The target was bacterial thiamine-phosphate synthase.

Target sequence: MKPEIDYSLYLVTDRDLMSTPTLEQAVEQAIEGGSTLIQLREKTASSLEFYQMAVTIKRLTDSHHIPLIINDRVDIALAVDTAGVHIGQSDLPAGIVRQIIGKNKILGVSVSSVAEAVKAKKDGADYLGVGAMFATGTKTDADLVTMNELRDIRSAVSLPIVVIGGINLTTIPSFVNTGIDGIAVASALISAKDITEAAKQLRASFSLTKGEEDV

Starting minibinder sequence: DDDDDDDDDDDEDRDENALRARVLRKQIRELYKEMKKNGVDDEELRRVAKILLRQLRKIERKAKEEKD

Computed backbone of the complex, before any changes:
Amino acid sequence: MKPEIDYSLYLVTDRDLMSTPTLEQAVEQAIEGGSTLIQLREKTASSLEFYQMAVTIKRLTDSHHIPLIINDRVDIALAVDTAGVHIGQSDLPAGIVRQIIGKNKILGVSVSSVAEAVKAKKDGADYLGVGAMFATGTKTDADLVTMNELRDIRSAVSLPIVVIGGINLTTIPSFVNTGIDGIAVASALISAKDITEAAKQLRASFSLTKGEEDV
Amino acid sequence: DDDDDDDDDDDEDRDENALRARVLRKQIRELYKEMKKNGVDDEELRRVAKILLRQLRKIERKAKEEKD
């Protein structure tokens, strides 16, 4: 049976951007502030380094009852027995990843169009990462998902949607009445001088987009 | 290192799924070799190896089915 996921505040890690001496400290502070889901993302680490970090972070997230998702590396997610994986369009096809991880692991898929969203649902995705929504360091405006495209994706599939790319206190209000289920945040959270306080603020800002009571 | 799974890949038409499966297979072998080289406990090493080898066979079976 798959775990039930709260997508509200989804930290995507980046050790090169963290404001803390260790990744464990950053993740713990984010959880204390209200992060509900953690994605471990390592692009330059060796396979063993990534595996060892995943073991360490999983111990931490388990102690707080927060799910851990591994970015790209299906093999590491299985070896560590994390809650699931998140993949992009240049990774293994979602249908193959679903077969590999089985029915009880969470599968997230990055999409930027209705066609990709519909295919991801058909292939067994549990949630979608829609983005990049706003410009980030290397992404240009020409590569961005528009608000109209987001609304079209929301209308086309019933899966949980998490928005990503340029998500911060300035951009979150743009998502009022869009029906998103959460925000995926990297630098605005992990680079903050006070990660716990930043998480509280991001979580509160997201709650305002839904019209729900802040808890 | 003469794996039956490699022989199957050599006989098929190449497609995007088969190429991606080869990348994952390489990552799996790299992880195993690094774990062994760094003295990871034998019991843990065998457990992880069993999990990853089963995943390799699933990838190869699925890629073959999509060829049809």

All structures and outcomes described here were computed, and none was confirmed by experiment.

## Step 1: p.Arg20Ala

Arg20, in the binder's first helix, lay against target Asp91 and Leu92 and hydrogen-bonded to the Asp91 backbone. The p.Arg20Ala variant, built from the starting design, was predicted to be much the stronger binder and was carried forward. Ala20 rested against target Ile100 instead. Removing a long, charged side chain may have let the helix settle closer to this hydrophobic patch.

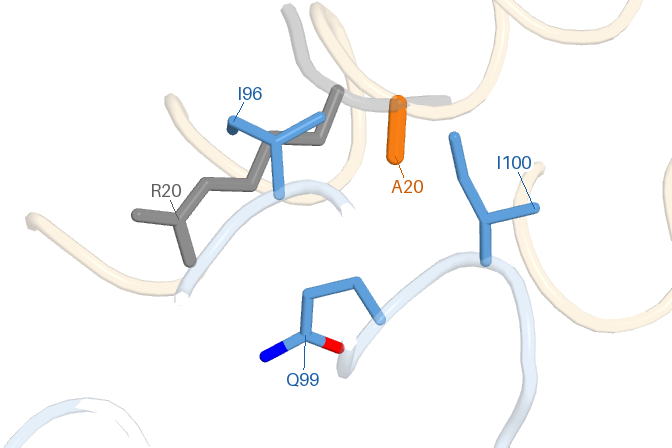
p.Arg20Ala near target Ile96, Gln99 and Ile100 (blue), with the old side chain (gray) overlaid on the pose of the new one (orange). Only one of the repeated predictions is pictured each time, with dashes for its possible hydrogen bonds; the discussion ignores those that don't recur across predictions.

## Step 2: p.Met35Arg + p.Leu52Lys

Binder Met35, in the first helix, contacted target Tyr51, while Leu52, in the second, contacted target Asp75 and Leu78. With both substitutions included, the binder was expected to fall far short of the best design so far. No reliable pose emerged. Placing charges at two nonpolar contact positions was plausibly costly, although their effects could not be separated.

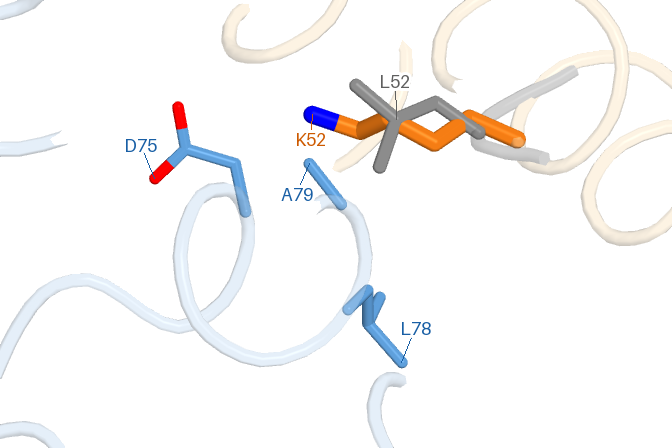
p.Leu52Lys overlaid on the earlier pose, with target Asp75, Leu78 and Ala79.

## Step 3: p.Asn17Ser + p.Ile51Leu

Binder Asn17, in the first helix, only grazed target Gln99, and Ile51, in the second, only grazed target Leu78 and Ala79. The variant performed better in the prediction and became the best design so far. Ser17 hydrogen-bonded to Gln99, while Leu51 remained marginal. Binder Lys62 also bonded to Gln99, and Leu24 reached Leu78, although Leu52 lost Asp75. The polar contacts may have helped, but neither substitution could be credited alone.

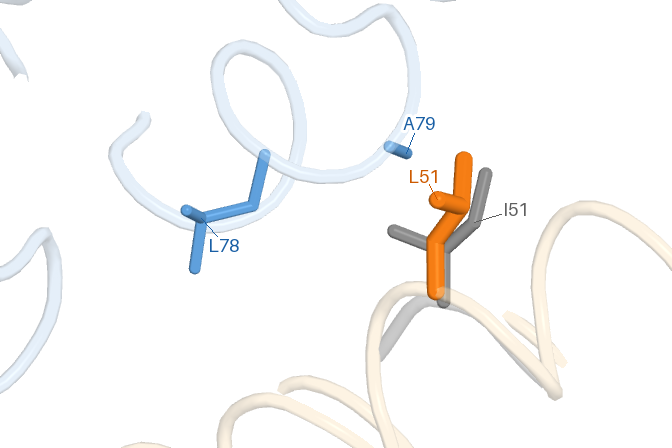
p.Ile51Leu beside target Leu78 and Ala79.

## Step 4: p.Leu53Arg + p.Lys62Tyr

In the binder's second helix, Leu53 had no lasting target contact and Lys62 hydrogen-bonded to target Gln99. Introducing these substitutions sharply lowered the predicted affinity, and they were dropped. Arg53 likewise made no stable contact, while Tyr62 lay against target Ile96 and Gln99. Binder Ser17 lost its bond to Gln99, and Leu19 and Ala20 left Ile96 and Ile100, respectively. Despite new contacts elsewhere, the bulky ring may have unsettled the first helix.

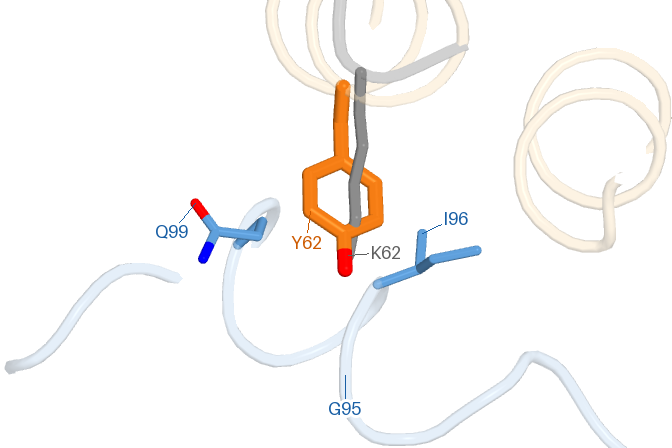
p.Lys62Tyr near target Gly95, Ile96 and Gln99, with the old binder overlaid on the new pose.

## Step 5: p.Met35Gln + p.Ile59Val

Binder Met35 rested on target Tyr51, and Ile59, in the second helix, on target Gln99 and Ile100. Built from the best design so far, this variant was predicted to be much the weaker binder and was discarded. Its placement was uncertain. Glutamine is more polar than methionine and valine smaller than isoleucine, so either could have weakened nonpolar packing.

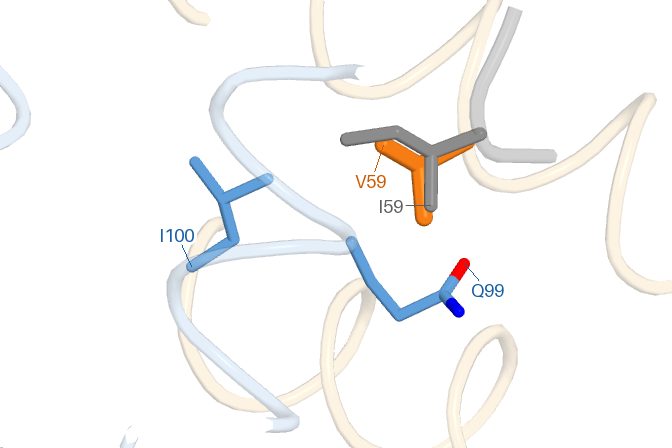
p.Ile59Val beside target Gln99 and Ile100.

## Step 6: p.Leu19Ile + p.Met35Thr

In the binder's first helix, Leu19 contacted target Ile96, and Met35 contacted target Tyr51. With this pair, the binder was expected to underperform the best design so far by a wide margin, and the pair was not kept. No dependable pose was found. Threonine lacks methionine's reach, and both new residues are β-branched, which may have suited the helix poorly.

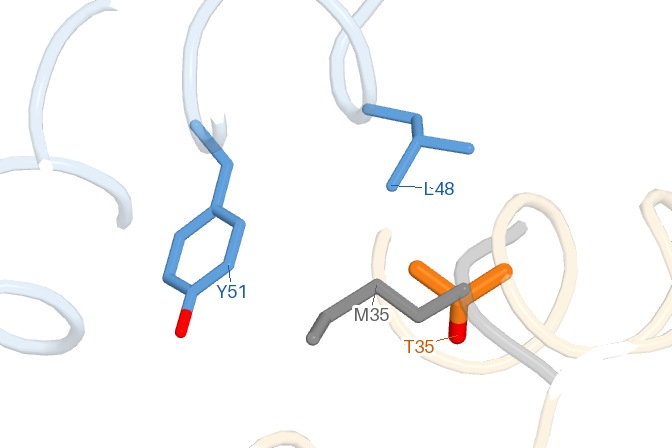
p.Met35Thr beside target Leu48 and Tyr51.

## Step 7: p.Leu31Phe + p.Glu34Arg

Leu31, in the binder's first helix, touched target Ser47. Nearby, Glu34 lay against target Ser47 and Leu48, hydrogen-bonding to Ser46, Ser47 and the Leu48 backbone. The variant performed far worse in the prediction and was set aside. It could not be placed confidently. These target residues lie at the start of a helix, where exposed backbone amides generally favor a negative charge, so arginine was probably a poor match. The larger Phe31 may also have contributed.

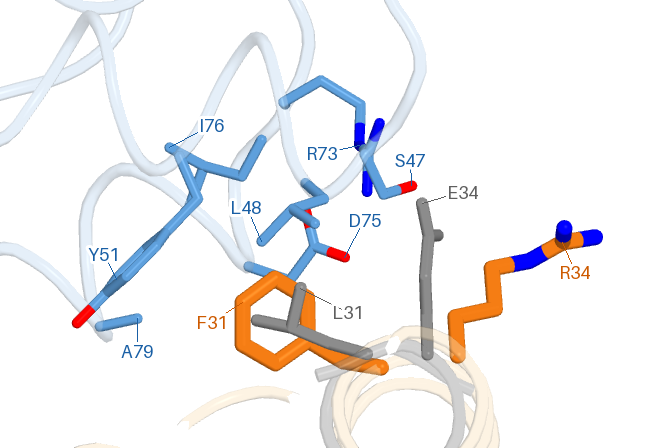
p.Leu31Phe + p.Glu34Arg with target residues including Ser47, Leu48, Tyr51 and Asp75.

## Step 8: p.Glu34Gln + p.Glu44Gln

Binder Glu34 bonded to the target's Ser46–Leu48 segment, while Glu44, in the second helix, lay against target Tyr51 and hydrogen-bonded to it. Introducing both glutamines greatly reduced the predicted affinity, so neither was retained. No trustworthy pose resulted. Because glutamine preserves size but removes charge, the outcome suggested that at least one carboxylate mattered in this design.

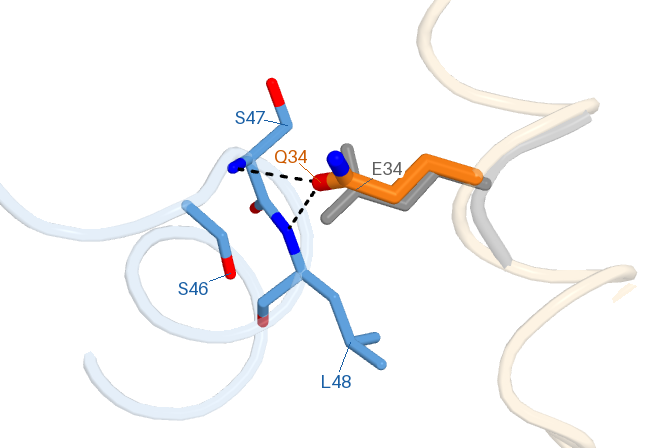
p.Glu34Gln beside target Ser46, Ser47 and Leu48.

## Step 9: p.Met35Val + p.Asn38Asp

Binder Met35 met target Tyr51, and Asn38, farther along the first helix, met target Leu48. The variant was modelled as a far weaker binder than the best design so far and was discarded. Both new residues touched Leu48, but position 35 no longer reached Tyr51, and contacts shifted along the helix. Valine may have been too short, and a charge beside Leu48 may have added a penalty.

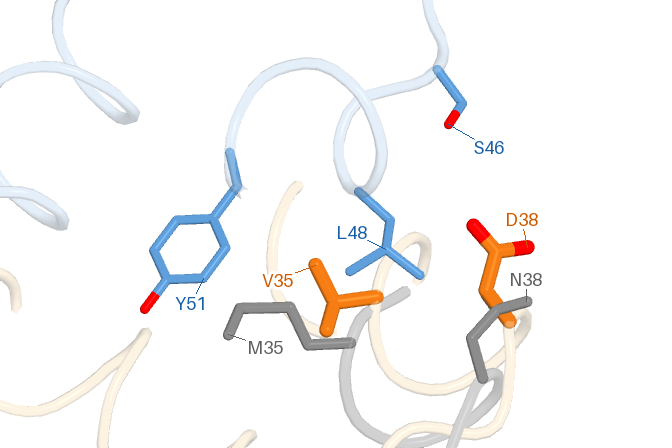
p.Met35Val + p.Asn38Asp with target Ser46, Leu48 and Tyr51.

## Step 10: p.Gln27His

Gln27, midway along the binder's first helix, lay against target Asp75. With histidine there, the binder was expected to track the best design so far closely, and the substitution was not adopted. His27 kept the Asp75 contact, although binder Ala20 lost target Ile100. The site apparently accepted either polar side chain.

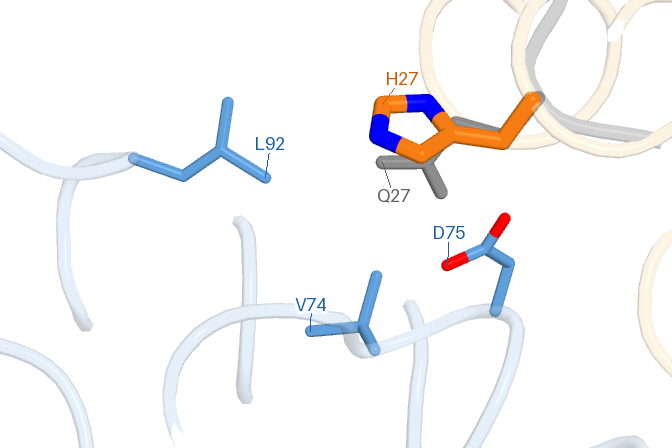
p.Gln27His near target Val74, Asp75 and Leu92.

## Step 11: p.Leu19Asn + p.Lys62Tyr

Binder Leu19 rested on target Ile96, and Lys62 bonded to target Gln99. In the prediction, this variant performed far worse than the best design so far and was dropped. Asn19 made no lasting contact, while Tyr62 again lay against Ile96 and Gln99, and binder Ser17 again lost its hydrogen bond. Loss of the leucine's hydrophobic packing, intrusion of the ring, or both could have been responsible.

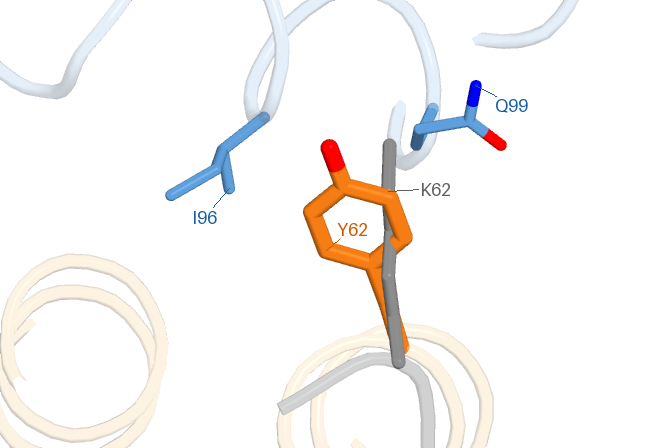
p.Lys62Tyr near target Ile96 and Gln99, with the old binder overlaid on the new pose.

## Step 12: p.Gln55Arg

Gln55, in the binder's second helix, touched target Leu78 and hydrogen-bonded to the backbone of target Ile100. Introducing arginine left the predicted affinity about the same, and glutamine was retained. Arg55 kept those interactions, added packing against Ile100 and bonded to the Gln99 backbone, while binder Ala20 lost Ile100. Both side chains could evidently donate hydrogen bonds to this helix end, and the extra contacts brought no clear gain.

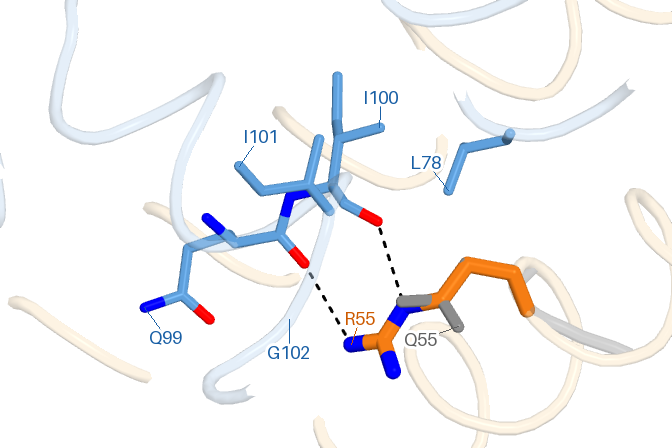
p.Gln55Arg near target Leu78 and Gln99 through Gly102.

## Step 13: p.Gln27Asn + p.Glu34Tyr

Binder Gln27 contacted target Asp75, and Glu34 bonded to the target's Ser46–Leu48 segment. The variant was predicted to bind much more weakly than the best design so far and was not pursued. Its pose remained uncertain. A bulky, neutral ring probably could not replace the carboxylate at position 34, although the shorter Asn27 could also have contributed.

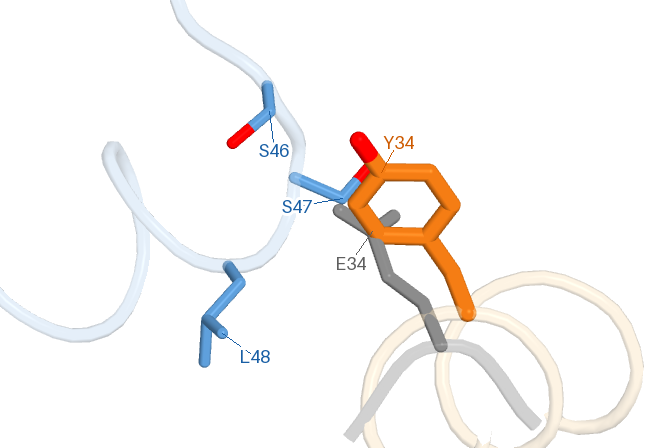
p.Glu34Tyr beside target Ser46, Ser47 and Leu48.

## Step 14: p.Glu34Asp + p.Glu44Tyr

Binder Glu34 engaged target Ser46, Ser47 and Leu48, and Glu44 bonded to target Tyr51. With both substitutions included, the binder was expected to outbind the best design so far, which it replaced. Asp34 hydrogen-bonded to the side chain and backbone of Ser47, and Tyr44 lay against Leu48 and Tyr51. Binder Met35 gained Ser47 and Leu48, and Leu51 reached Asp81, while Ala20 lost Ile100 and Leu31 lost Ser47. Keeping a negative charge at the helix start while covering the adjacent nonpolar surface plausibly explained the joint gain.

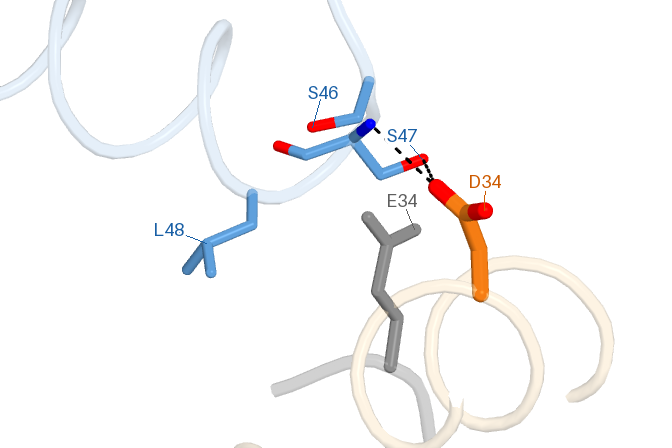
p.Glu34Asp beside target Ser46, Ser47 and Leu48.

## Step 15: p.Asp34Glu + p.Lys62Tyr

Binder Asp34 bonded to target Ser47, whereas Lys62 now only brushed target Gln99. The variant performed far worse in the prediction and was discarded. No reliable pose was obtained. Glutamate had served in earlier designs, so suspicion fell on Tyr62, although the longer acid might have fitted less well with Tyr44 present.

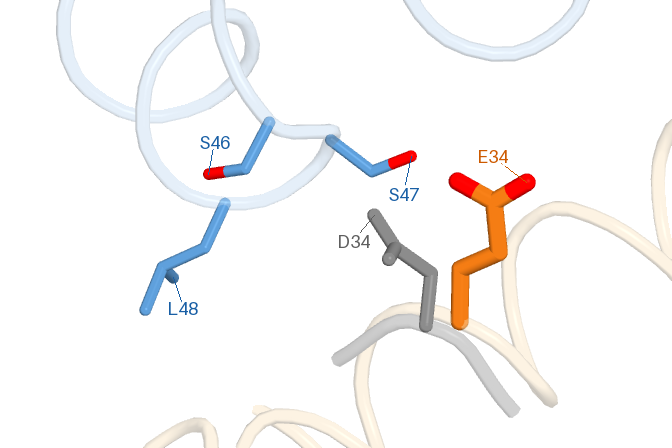
p.Asp34Glu overlaid on the earlier pose, with target Ser46, Ser47 and Leu48.

## Step 16: p.Lys37Glu + p.Lys62Tyr

Lys37, in the binder's first helix, had no lasting target contact, and Lys62 lay at the fringe of target Gln99. Introducing this pair greatly lowered the predicted affinity, and it was not kept. The variant could not be placed with confidence, and the earlier contacts offered little explanation. Tyr62 had accompanied a large loss with every partner, which implicated it, though it was never tried alone.

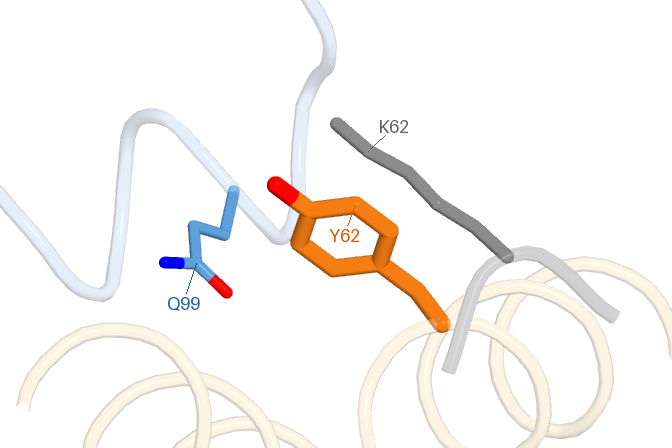
p.Lys62Tyr beside target Gln99.

## The final design

The best design overall came from step 14 and carried p.Asn17Ser + p.Arg20Ala + p.Glu34Asp + p.Glu44Tyr + p.Ile51Leu. It had a confidently modelled interface and was predicted to bind far better than the starting design.

Final sequence: DDDDDDDDDDDEDRDESALAARVLRKQIRELYKDMKKNGVDDEYLRRVAKLLLRQLRKIERKAKEEKD

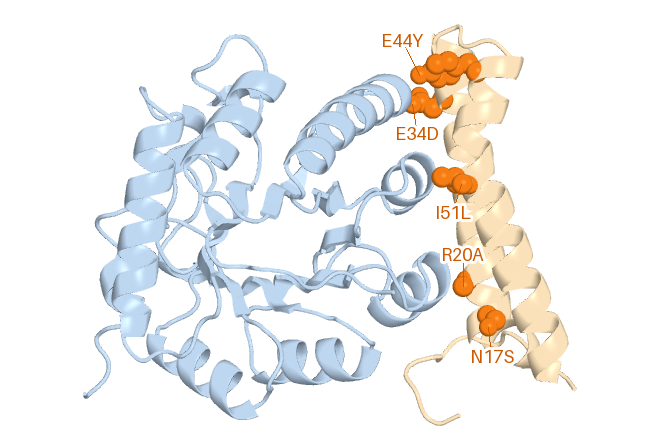
The final complex, with the target pale blue, the binder pale orange and side chains that differ from the start as orange spheres.

The predictions favored nonpolar coverage of the target, supported by well-placed hydrogen bonds. At one end, target Ser47 suited an acidic residue at binder position 34, best aspartate in combination with Tyr44. Binder Met35 and Tyr44 covered target Leu48 and Tyr51, assisted by Asn38, Val40 and Val48. In the middle, binder Leu52 lay across target Asp75, Leu78 and Ala79. At the other end, binder Leu19, Val23, Leu24 and Ile59 covered the patch formed by target Leu92, Ile96 and Ile100, and Glu16 bonded to Gln99. Position 20 favored a small side chain over arginine, the only gain traced to a single substitution. Position 27 accepted glutamine or histidine, and position 55 glutamine or arginine.

The predictions disfavored variants with a neutral or positive residue at position 34, a charged, polar or β-branched replacement for Met35, or tyrosine at position 62. Each of these warnings rested on paired substitutions, but their recurrence made them the clearest changes to avoid.